# Nanobody design against a SAV-6107-like HEPN domain protein

## The target and its site

The target was a SAV-6107-like HEPN domain-containing protein from Actinomycetes, and the sequence used may represent just one domain of it. The binder was a 120-residue nanobody (VHH). Numbering runs sequentially along each chain and follows no antibody scheme.

Target sequence: MIDPLVNDFRFDAVLAACKAARRDVLIGAHLALGLARHILVVGMVLRDQAKSTTHHRHGGTRYDAWAARLAAAPAPYDPAAIIAAIRYYTVALQDLLTEHGVQAHLDNGPLLTLLDAVDQHTLDATGHGIQGIK

Starting nanobody: QVQLQESGGGLVQPGGSLRLSCAASGSIFDIWLMGWYRQAPGKQREQVATITSSGTTKYADSVKGRFTISRDNAKNTVYLQMNSLKPEDTAVYYCNANGYLFSGRRESSWGQGTQVTVSS

Backbone model:
Amino acid sequence: MIDPLVNDFRFDAVLAACKAARRDVLIGAHLALGLARHILVVGMVLRDQAKSTTHHRHGGTRYDAWAARLAAAPAPYDPAAIIAAIRYYTVALQDLLTEHGVQAHLDNGPLLTLLDAVDQHTLDATGHGIQGIK
Amino acid sequence: QVQLQESGGGLVQPGGSLRLSCAASGSIFDIWLMGWYRQAPGKQREQVATITSSGTTKYADSVKGRFTISRDNAKNTVYLQMNSLKPEDTAVYYCNANGYLFSGRRESSWGQGTQVTVSS
């Protein structure tokens, strides 16, 4: 049940990173903001699987703190900020899954490799200023 | 802001070993690249080794096989194990970290440098 949702997140994260790399801010921002929604859906599924019937009338579940954590993400309205937001949401999803004992193949290695490559390209293009970097 | 604290430099004889450490701290949520650079007297600063958060490494040809870079992502700390040291490795070694502030802005920070001297 969780695996398709995590795959959807990773697919959109890859697309957002590609859009940021091509400086397509409109679509990149759209996809990056959507990652927060993906995490909320995962959180709702995890809450429902816990089958809590003692929900407090005024909220007060641990899942409310996750919504607040997503609000602290970088606002993704330029190429660098889009990458920053993708990194932030990837960590947040990982933590949510780990907290619930979900080992849903939490290998973010390919996504991180892509994100690092995009950032390395930007660093090289801005003239890092250090001799010998090739 | 990111603050870098370097340690581990010193005087060593040719063929010896040293281990440099650099810990990053401050208001940062992601450091995607850390590395070591060096500057010998009369020379330009050059890259020695870098490592990404995903574990991808790069080395200068002059240190390949003798130096090993590693990082502990949980501690935001990068290490440089320097073996088989030669007099030409004598330099000030600088730690560099590239990451993101919570504002979404890129941050590139440098340490103060630590002296490594390889001499008889």

The site was a mostly helical surface. One side comprised target residues A80, A84, R87 and Y88, and the other ran from L112 through D116 and D119 to L123, with I130 and I133 in the region beyond. The nanobody met it with all three CDR loops and a few framework residues.

All complexes here were modeled, and every binding outcome is a prediction drawn from them, not a measurement. Each mutant was built from and compared with the template, meaning the best design up to that point.

## CDR3 and CDR1 around target R87 and D119

The first mutant combined two CDR3 edits, Y100G and S103D. Binder Y100 had rested against target A84, R87 and D119 and hydrogen-bonded to D119, while S103 only grazed target P74. With these edits introduced, the predicted complex was far weaker. The mutant could not be placed reliably on the target. Glycine removed both the ring and its hydroxyl, a plausible cause, but the added charge at 103 may also have contributed.

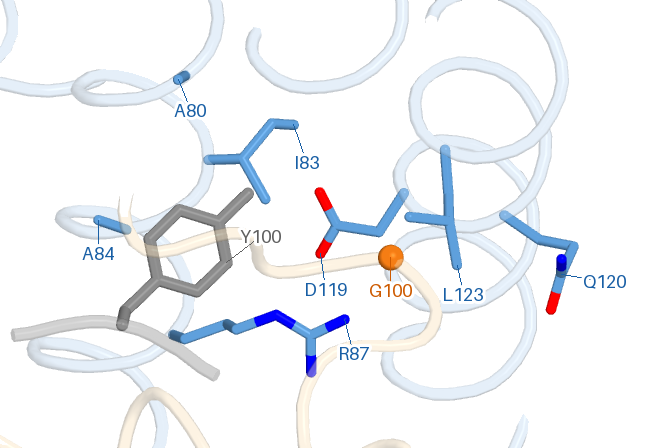
Y100G laid onto the template's pose near target A84, R87 and D119, with the old side chain in gray, the new one in orange and target residues in blue. Here and below, any dashes link polar atoms that lie close in one sampled model; the discussion ignores those that don't recur across predictions.

G99A added a methyl group to a CDR3 residue that had no consistent contact with the target. Engineered into the template, it greatly loosened predicted binding. No dependable pose emerged, and contacts do not explain the loss. Glycine permits backbone angles and tight spaces that alanine does not, so it may have shaped the loop next to Y100.

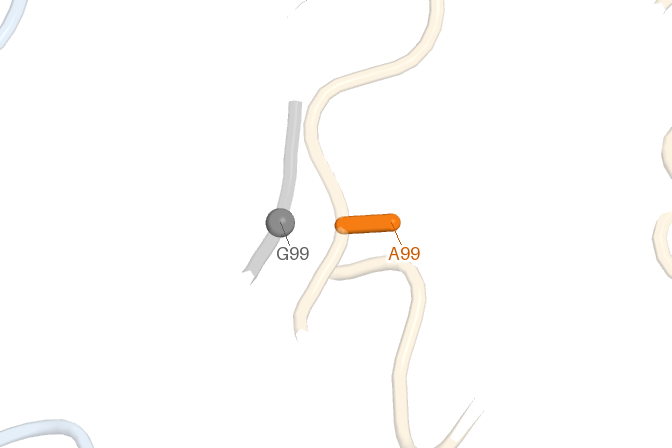
G99A, with no target residue close enough to be drawn.

W32L changed the CDR1 tryptophan that lay across target R87, D116, D119, Q120 and L123. By the model's reckoning, this mutant was a much weaker binder than the template. Its position on the target was uncertain. Leucine is hydrophobic too, but it probably lacked the broad, flat surface needed to span both sides of the site.

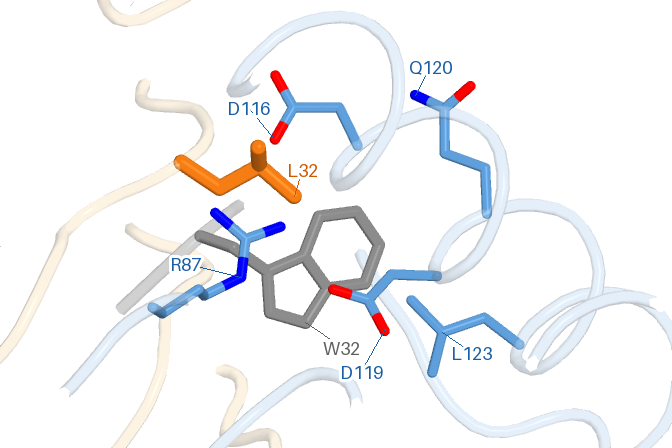
W32L beside target R87, D116, D119, Q120 and L123.

Another mutant paired W32F, at that same central position, with F102Y in CDR3, where the phenylalanine had leaned on target Y88. With both introduced, the complex was predicted to be far weaker. It yielded no trustworthy pose. One edit shrank an aromatic side chain and the other added a hydroxyl, and this mutant alone could not separate their effects.

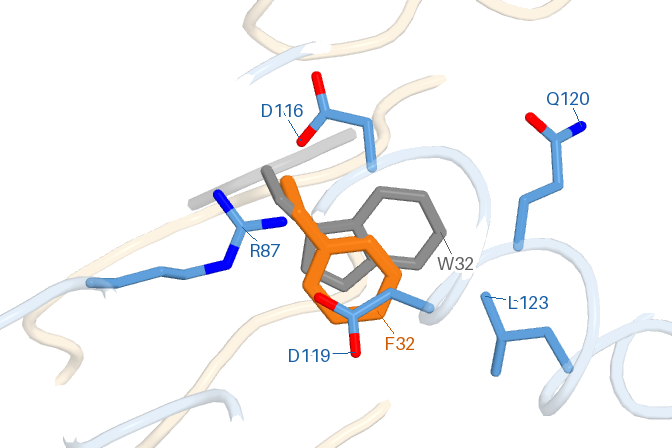
W32F from the double mutant, with target R87, D116, D119, Q120 and L123.

W32F was also made alone, putting a single ring where the indole had covered target R87 and the D116 to L123 stretch. The edit sharply loosened computed binding. The pose was again unresolved, so W32F was sufficient for a large loss without F102Y. Aromatic character was apparently not enough, which suggested a need for the indole's size and shape.

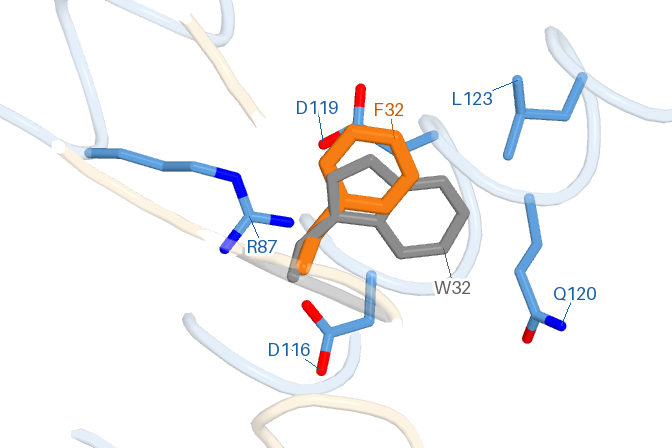
W32F as a single edit, with target R87, D116, D119, Q120 and L123.

Y100I put a branched aliphatic side chain in place of the CDR3 tyrosine that touched target A84, R87 and D119. The model rated this mutant a weaker binder than the template. I100 kept the contact with A84 but lost those with R87 and D119, including the hydrogen bond. Isoleucine suited the small nonpolar alanine, but presumably had little to offer the charged residues beside it.

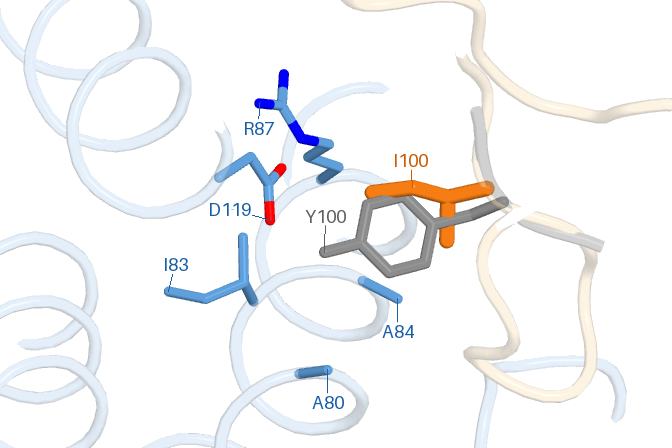
Y100I near target A80, I83, A84, R87 and D119.

Y100L tried a differently branched side chain at the same contact with target A84, R87 and D119. When it was introduced, the predicted complex was weaker. L100 touched only A84, and the nanobody shifted. Binder K58 gained a salt bridge to target D124, and binder R106 gained contact with A84 and a hydrogen bond to the A80 backbone, while binder F29 left R87. These gains apparently did not make up for what the tyrosine had supplied.

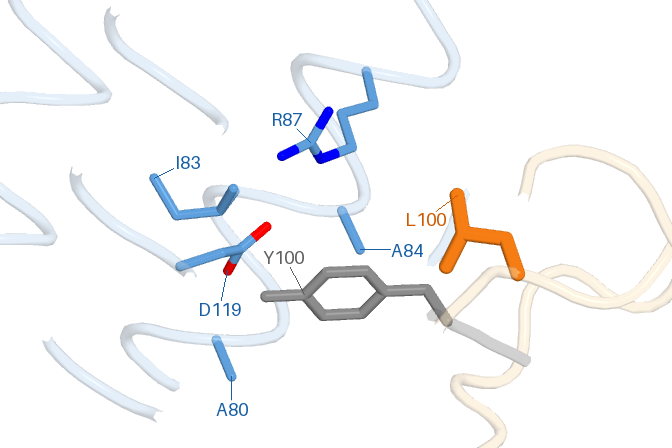
Y100L near target A80, I83, A84, R87 and D119.

F29Y and W32Q were made together in CDR1. Binder F29 had sat against target R87 and Y88, and W32 had bridged from R87 to the D116 to L123 stretch. In the template, the pair greatly loosened modeled binding. No reliable placement was found. Loss of the indole was the likelier cause, given the single edits at 32, and the result said little about F29Y itself.

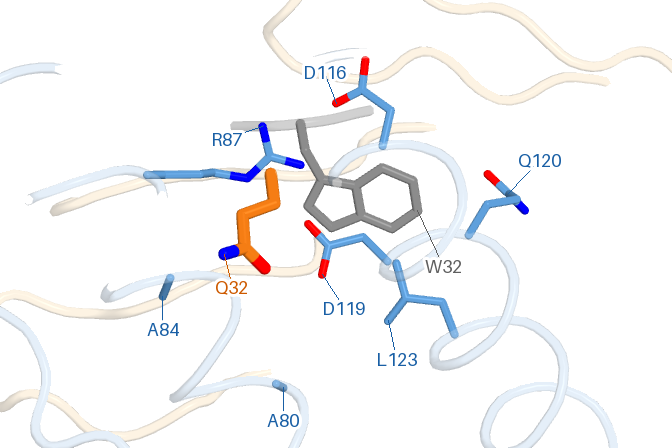
W32Q with target R87, D116, D119, Q120 and L123.

Y100F removed only the hydroxyl from the tyrosine that lay against target A84 and R87 and hydrogen-bonded to D119. By the model's reckoning, the mutant was a far weaker binder than the template. It had no well-defined pose. This pointed to the hydrogen bond as important, since a ring alone cannot satisfy a carboxylate. The contacts did not explain why phenylalanine fared worse than isoleucine or leucine.

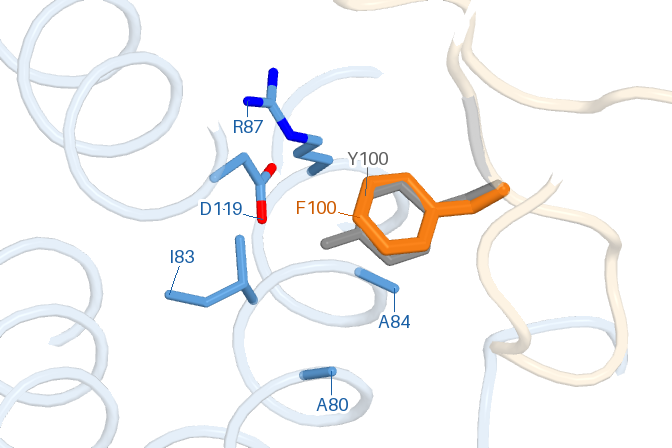
Y100F near target I83, A84, R87 and D119.

## CDR2 near target D116 and the loops near Y88

T52I altered a CDR2 threonine that touched target D116 and hydrogen-bonded to it. With isoleucine there, the computed complex was far weaker. The model could not settle on a binding position. The edit kept the branched shape but replaced a hydroxyl with a larger nonpolar group, which may have crowded the aspartate while leaving it without that partner.

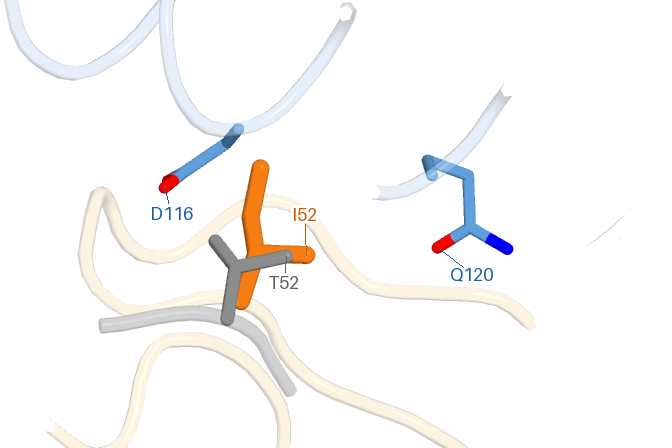
T52I beside target D116 and Q120.

F29Y was then made alone, adding a hydroxyl to the CDR1 ring that rested on target R87 and Y88. Engineered into the template, it tightened predicted binding. Y29 kept both contacts and gained a hydrogen bond to the backbone of target A84. The gain probably came from adding a polar anchor without disturbing the ring's fit. This mutant became the template.

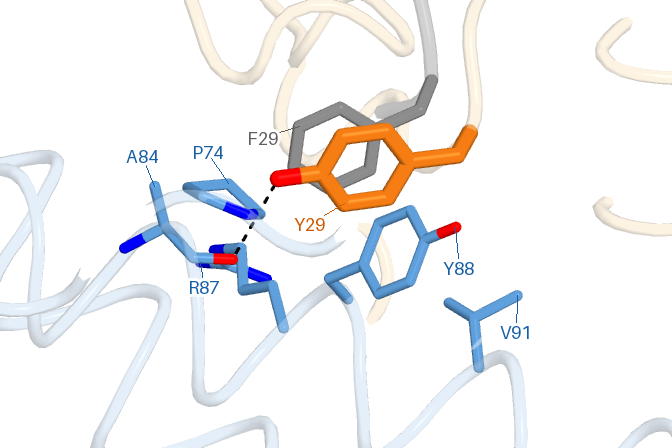
F29Y with target A84, R87, Y88 and V91.

W32F was revisited with Y29 in place, where the tryptophan still spanned target R87, D116, D119, Q120 and L123. The model judged this mutant a much weaker binder than the new template. Once more it gave no credible pose. The extra hydrogen bond at 29 evidently could not stand in for the indole.

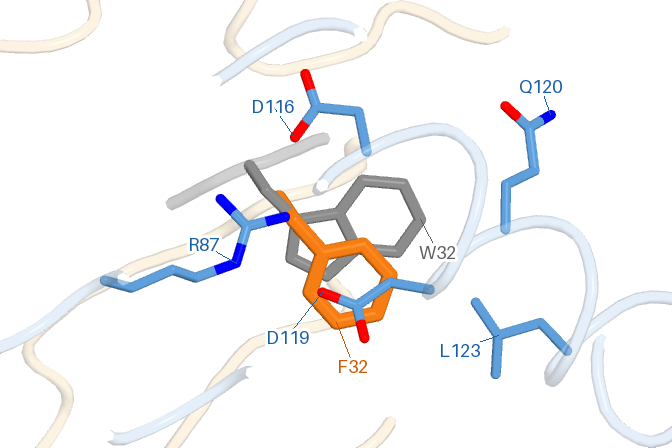
W32F in the Y29 template, with target R87, D116, D119, Q120 and L123.

S54Y and G104W added large aromatics to CDR2 and CDR3. Binder S54 had touched target L112 and formed backbone and side-chain hydrogen bonds with D116, while G104 only brushed P74 and A84. When both were introduced, the predicted complex was far weaker. Y54 lay against target G109 and L112 without the bonds to D116. W104 met P74, A84 and Y88 and hydrogen-bonded to the A72 backbone, and binder R106 picked up T122. However, the pose shifted, and binder Y29 lost its hold on A84, R87 and Y88. The added bulk may have displaced Y29, though neither edit was tested alone.

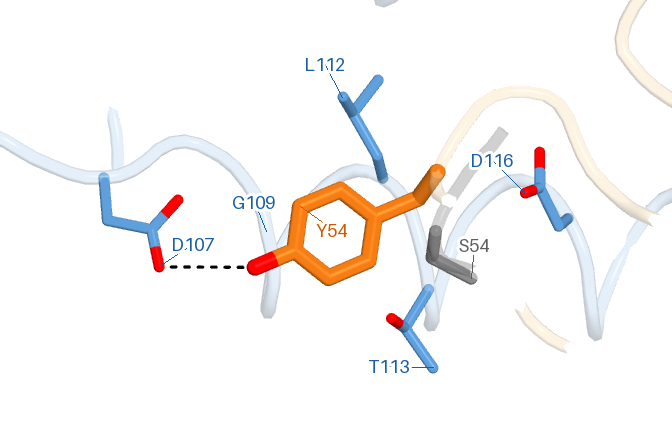
S54Y near target G109, L112, T113 and D116.

## The charged center and its flanks

Y100H put a smaller polar ring at the CDR3 position that contacted target A84, R87 and D119. In the template, it left predicted binding about the same. H100 retained the hydrogen bond to D119 and touched I83 and A84, though no longer R87. Elsewhere, binder N98 reached target L123 and R106 reached T122, while Y29 lost contact with R87 and S53 lost its hydrogen bond to D116. Of the replacements tried at 100, only histidine could donate a side-chain hydrogen bond, which probably explained why it was tolerated. The template kept Y100.

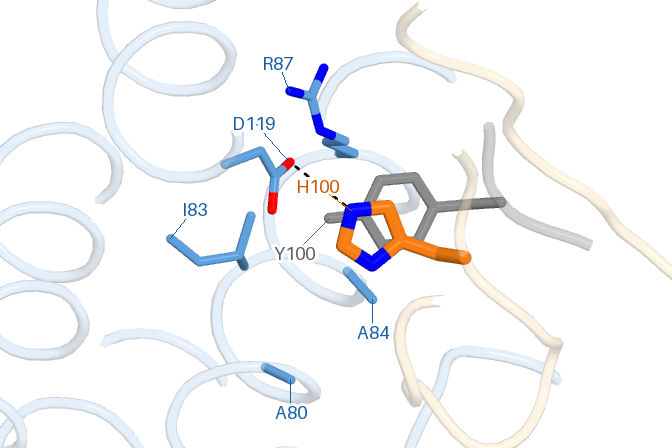
Y100H near target I83, A84, R87 and D119.

D30L and W32I made two CDR1 positions aliphatic. Binder D30 had formed a salt bridge with target R87, and W32 had covered R87 and the D116 to L123 stretch. By the model's reckoning, the mutant was a far weaker binder than the template. It could not be positioned with any certainty. Losing the tryptophan could have been enough, so the cost of removing the salt bridge remained unknown.

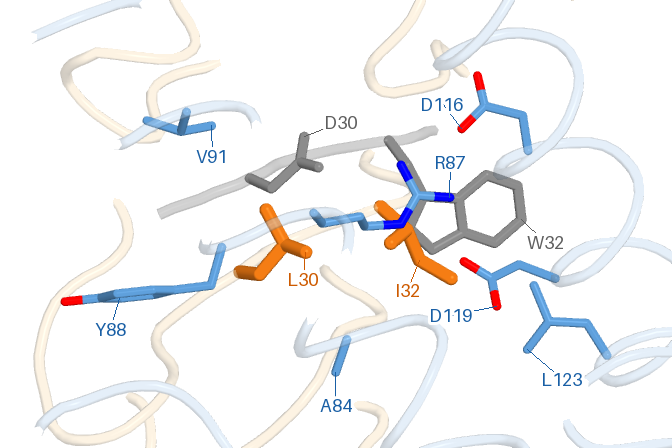
W32I and D30L with target R87, Y88, V91, D116, D119 and L123.

D30F and R106F replaced two charged residues with phenylalanine. Binder D30 had paired with target R87. In this template, R106 in CDR3 formed a salt bridge with target D119, touched A80 and hydrogen-bonded to its backbone. With the two edits introduced, the modeled complex was far weaker. No dependable pose was obtained. Taking partners away from both target charges was a likely cause, but the loss could not be assigned to either edit.

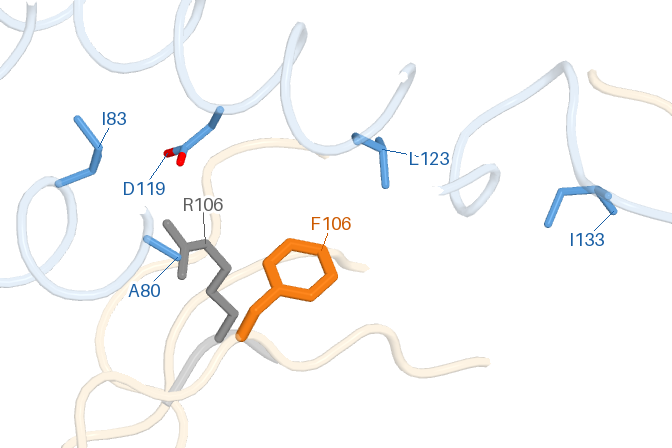
R106F near target A80, I83, D119 and L123.

Y29W enlarged the CDR1 ring that rested on target R87 and Y88 and hydrogen-bonded to the A84 backbone. Engineered into the template, it loosened predicted binding. W29 still touched R87 and Y88, but the hydrogen bond was gone. New contacts from binder Y37 to target G129, N98 to L123 and R106 to T122 did not compensate. As with phenylalanine, the missing hydroxyl seemed the best explanation.

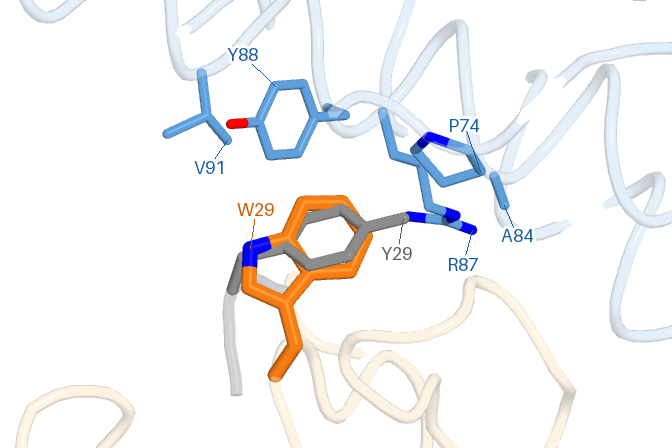
Y29W with target A84, R87, Y88 and V91.

S54L in CDR2 was combined with F102Y in CDR3. Binder S54 had touched target L112 and hydrogen-bonded to D116, while F102 made only glancing contact with A72 and Y88 in this template. The model rated the mutant a stronger binder than the template. L54 settled against target G109, L112 and T113, Y102 lay against Y88, and N98 reached L123. The hydrogen bonds from binder positions 53 and 54 to D116 disappeared, as did the packing of T52 against D116 and of R106 against A80. Better nonpolar contact on the flanks may have outweighed those losses, although neither edit was isolated. Both were carried forward.

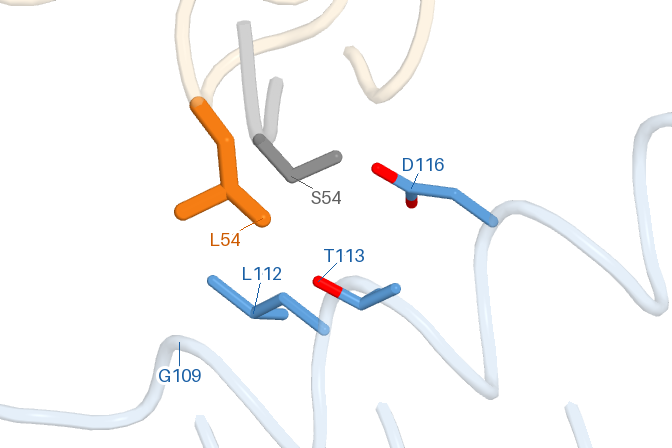
S54L near target G109, L112, T113 and D116.

## The resulting complex

The best design overall carried F29Y, S54L and F102Y. It was predicted to bind far better than the starting nanobody, and its interface was modeled with confidence.

Final nanobody: QVQLQESGGGLVQPGGSLRLSCAASGSIYDIWLMGWYRQAPGKQREQVATITSLGTTKYADSVKGRFTISRDNAKNTVYLQMNSLKPEDTAVYYCNANGYLYSGRRESSWGQGTQVTVSS

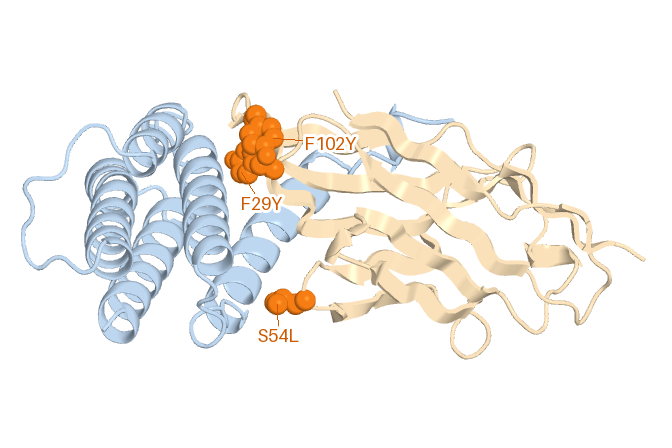
The whole final complex, with the target in pale blue, the binder in pale orange and the side chains that differ from the start as orange spheres.

## What the target wants from a binder

The predictions favored a core built on binder W32 and Y100. Position 32 called for tryptophan to span target R87 and the D116 to L123 stretch, and every mutant that replaced it fared far worse. Position 100 called for a ring able to hydrogen-bond to target D119, with tyrosine and histidine about equal. At 29, tyrosine was preferred to phenylalanine and tryptophan, probably because it reached the A84 backbone while lying against R87 and Y88.

Around that core, the predictions favored keeping binder G99 and T52. Binder D30 retained its salt bridge to target R87, although it was never edited alone. On the flanks, leucine at 54 against target G109, L112 and T113 and tyrosine at 102 against Y88 were favored as a pair.

The changes to avoid, according to the predictions, were a smaller side chain at 32, a nonpolar one at 100, phenylalanines replacing both D30 and R106, and bulky aromatics added together at 54 and 104. New contacts at the edges did not help when they came at the expense of the anchors at 29 or 100.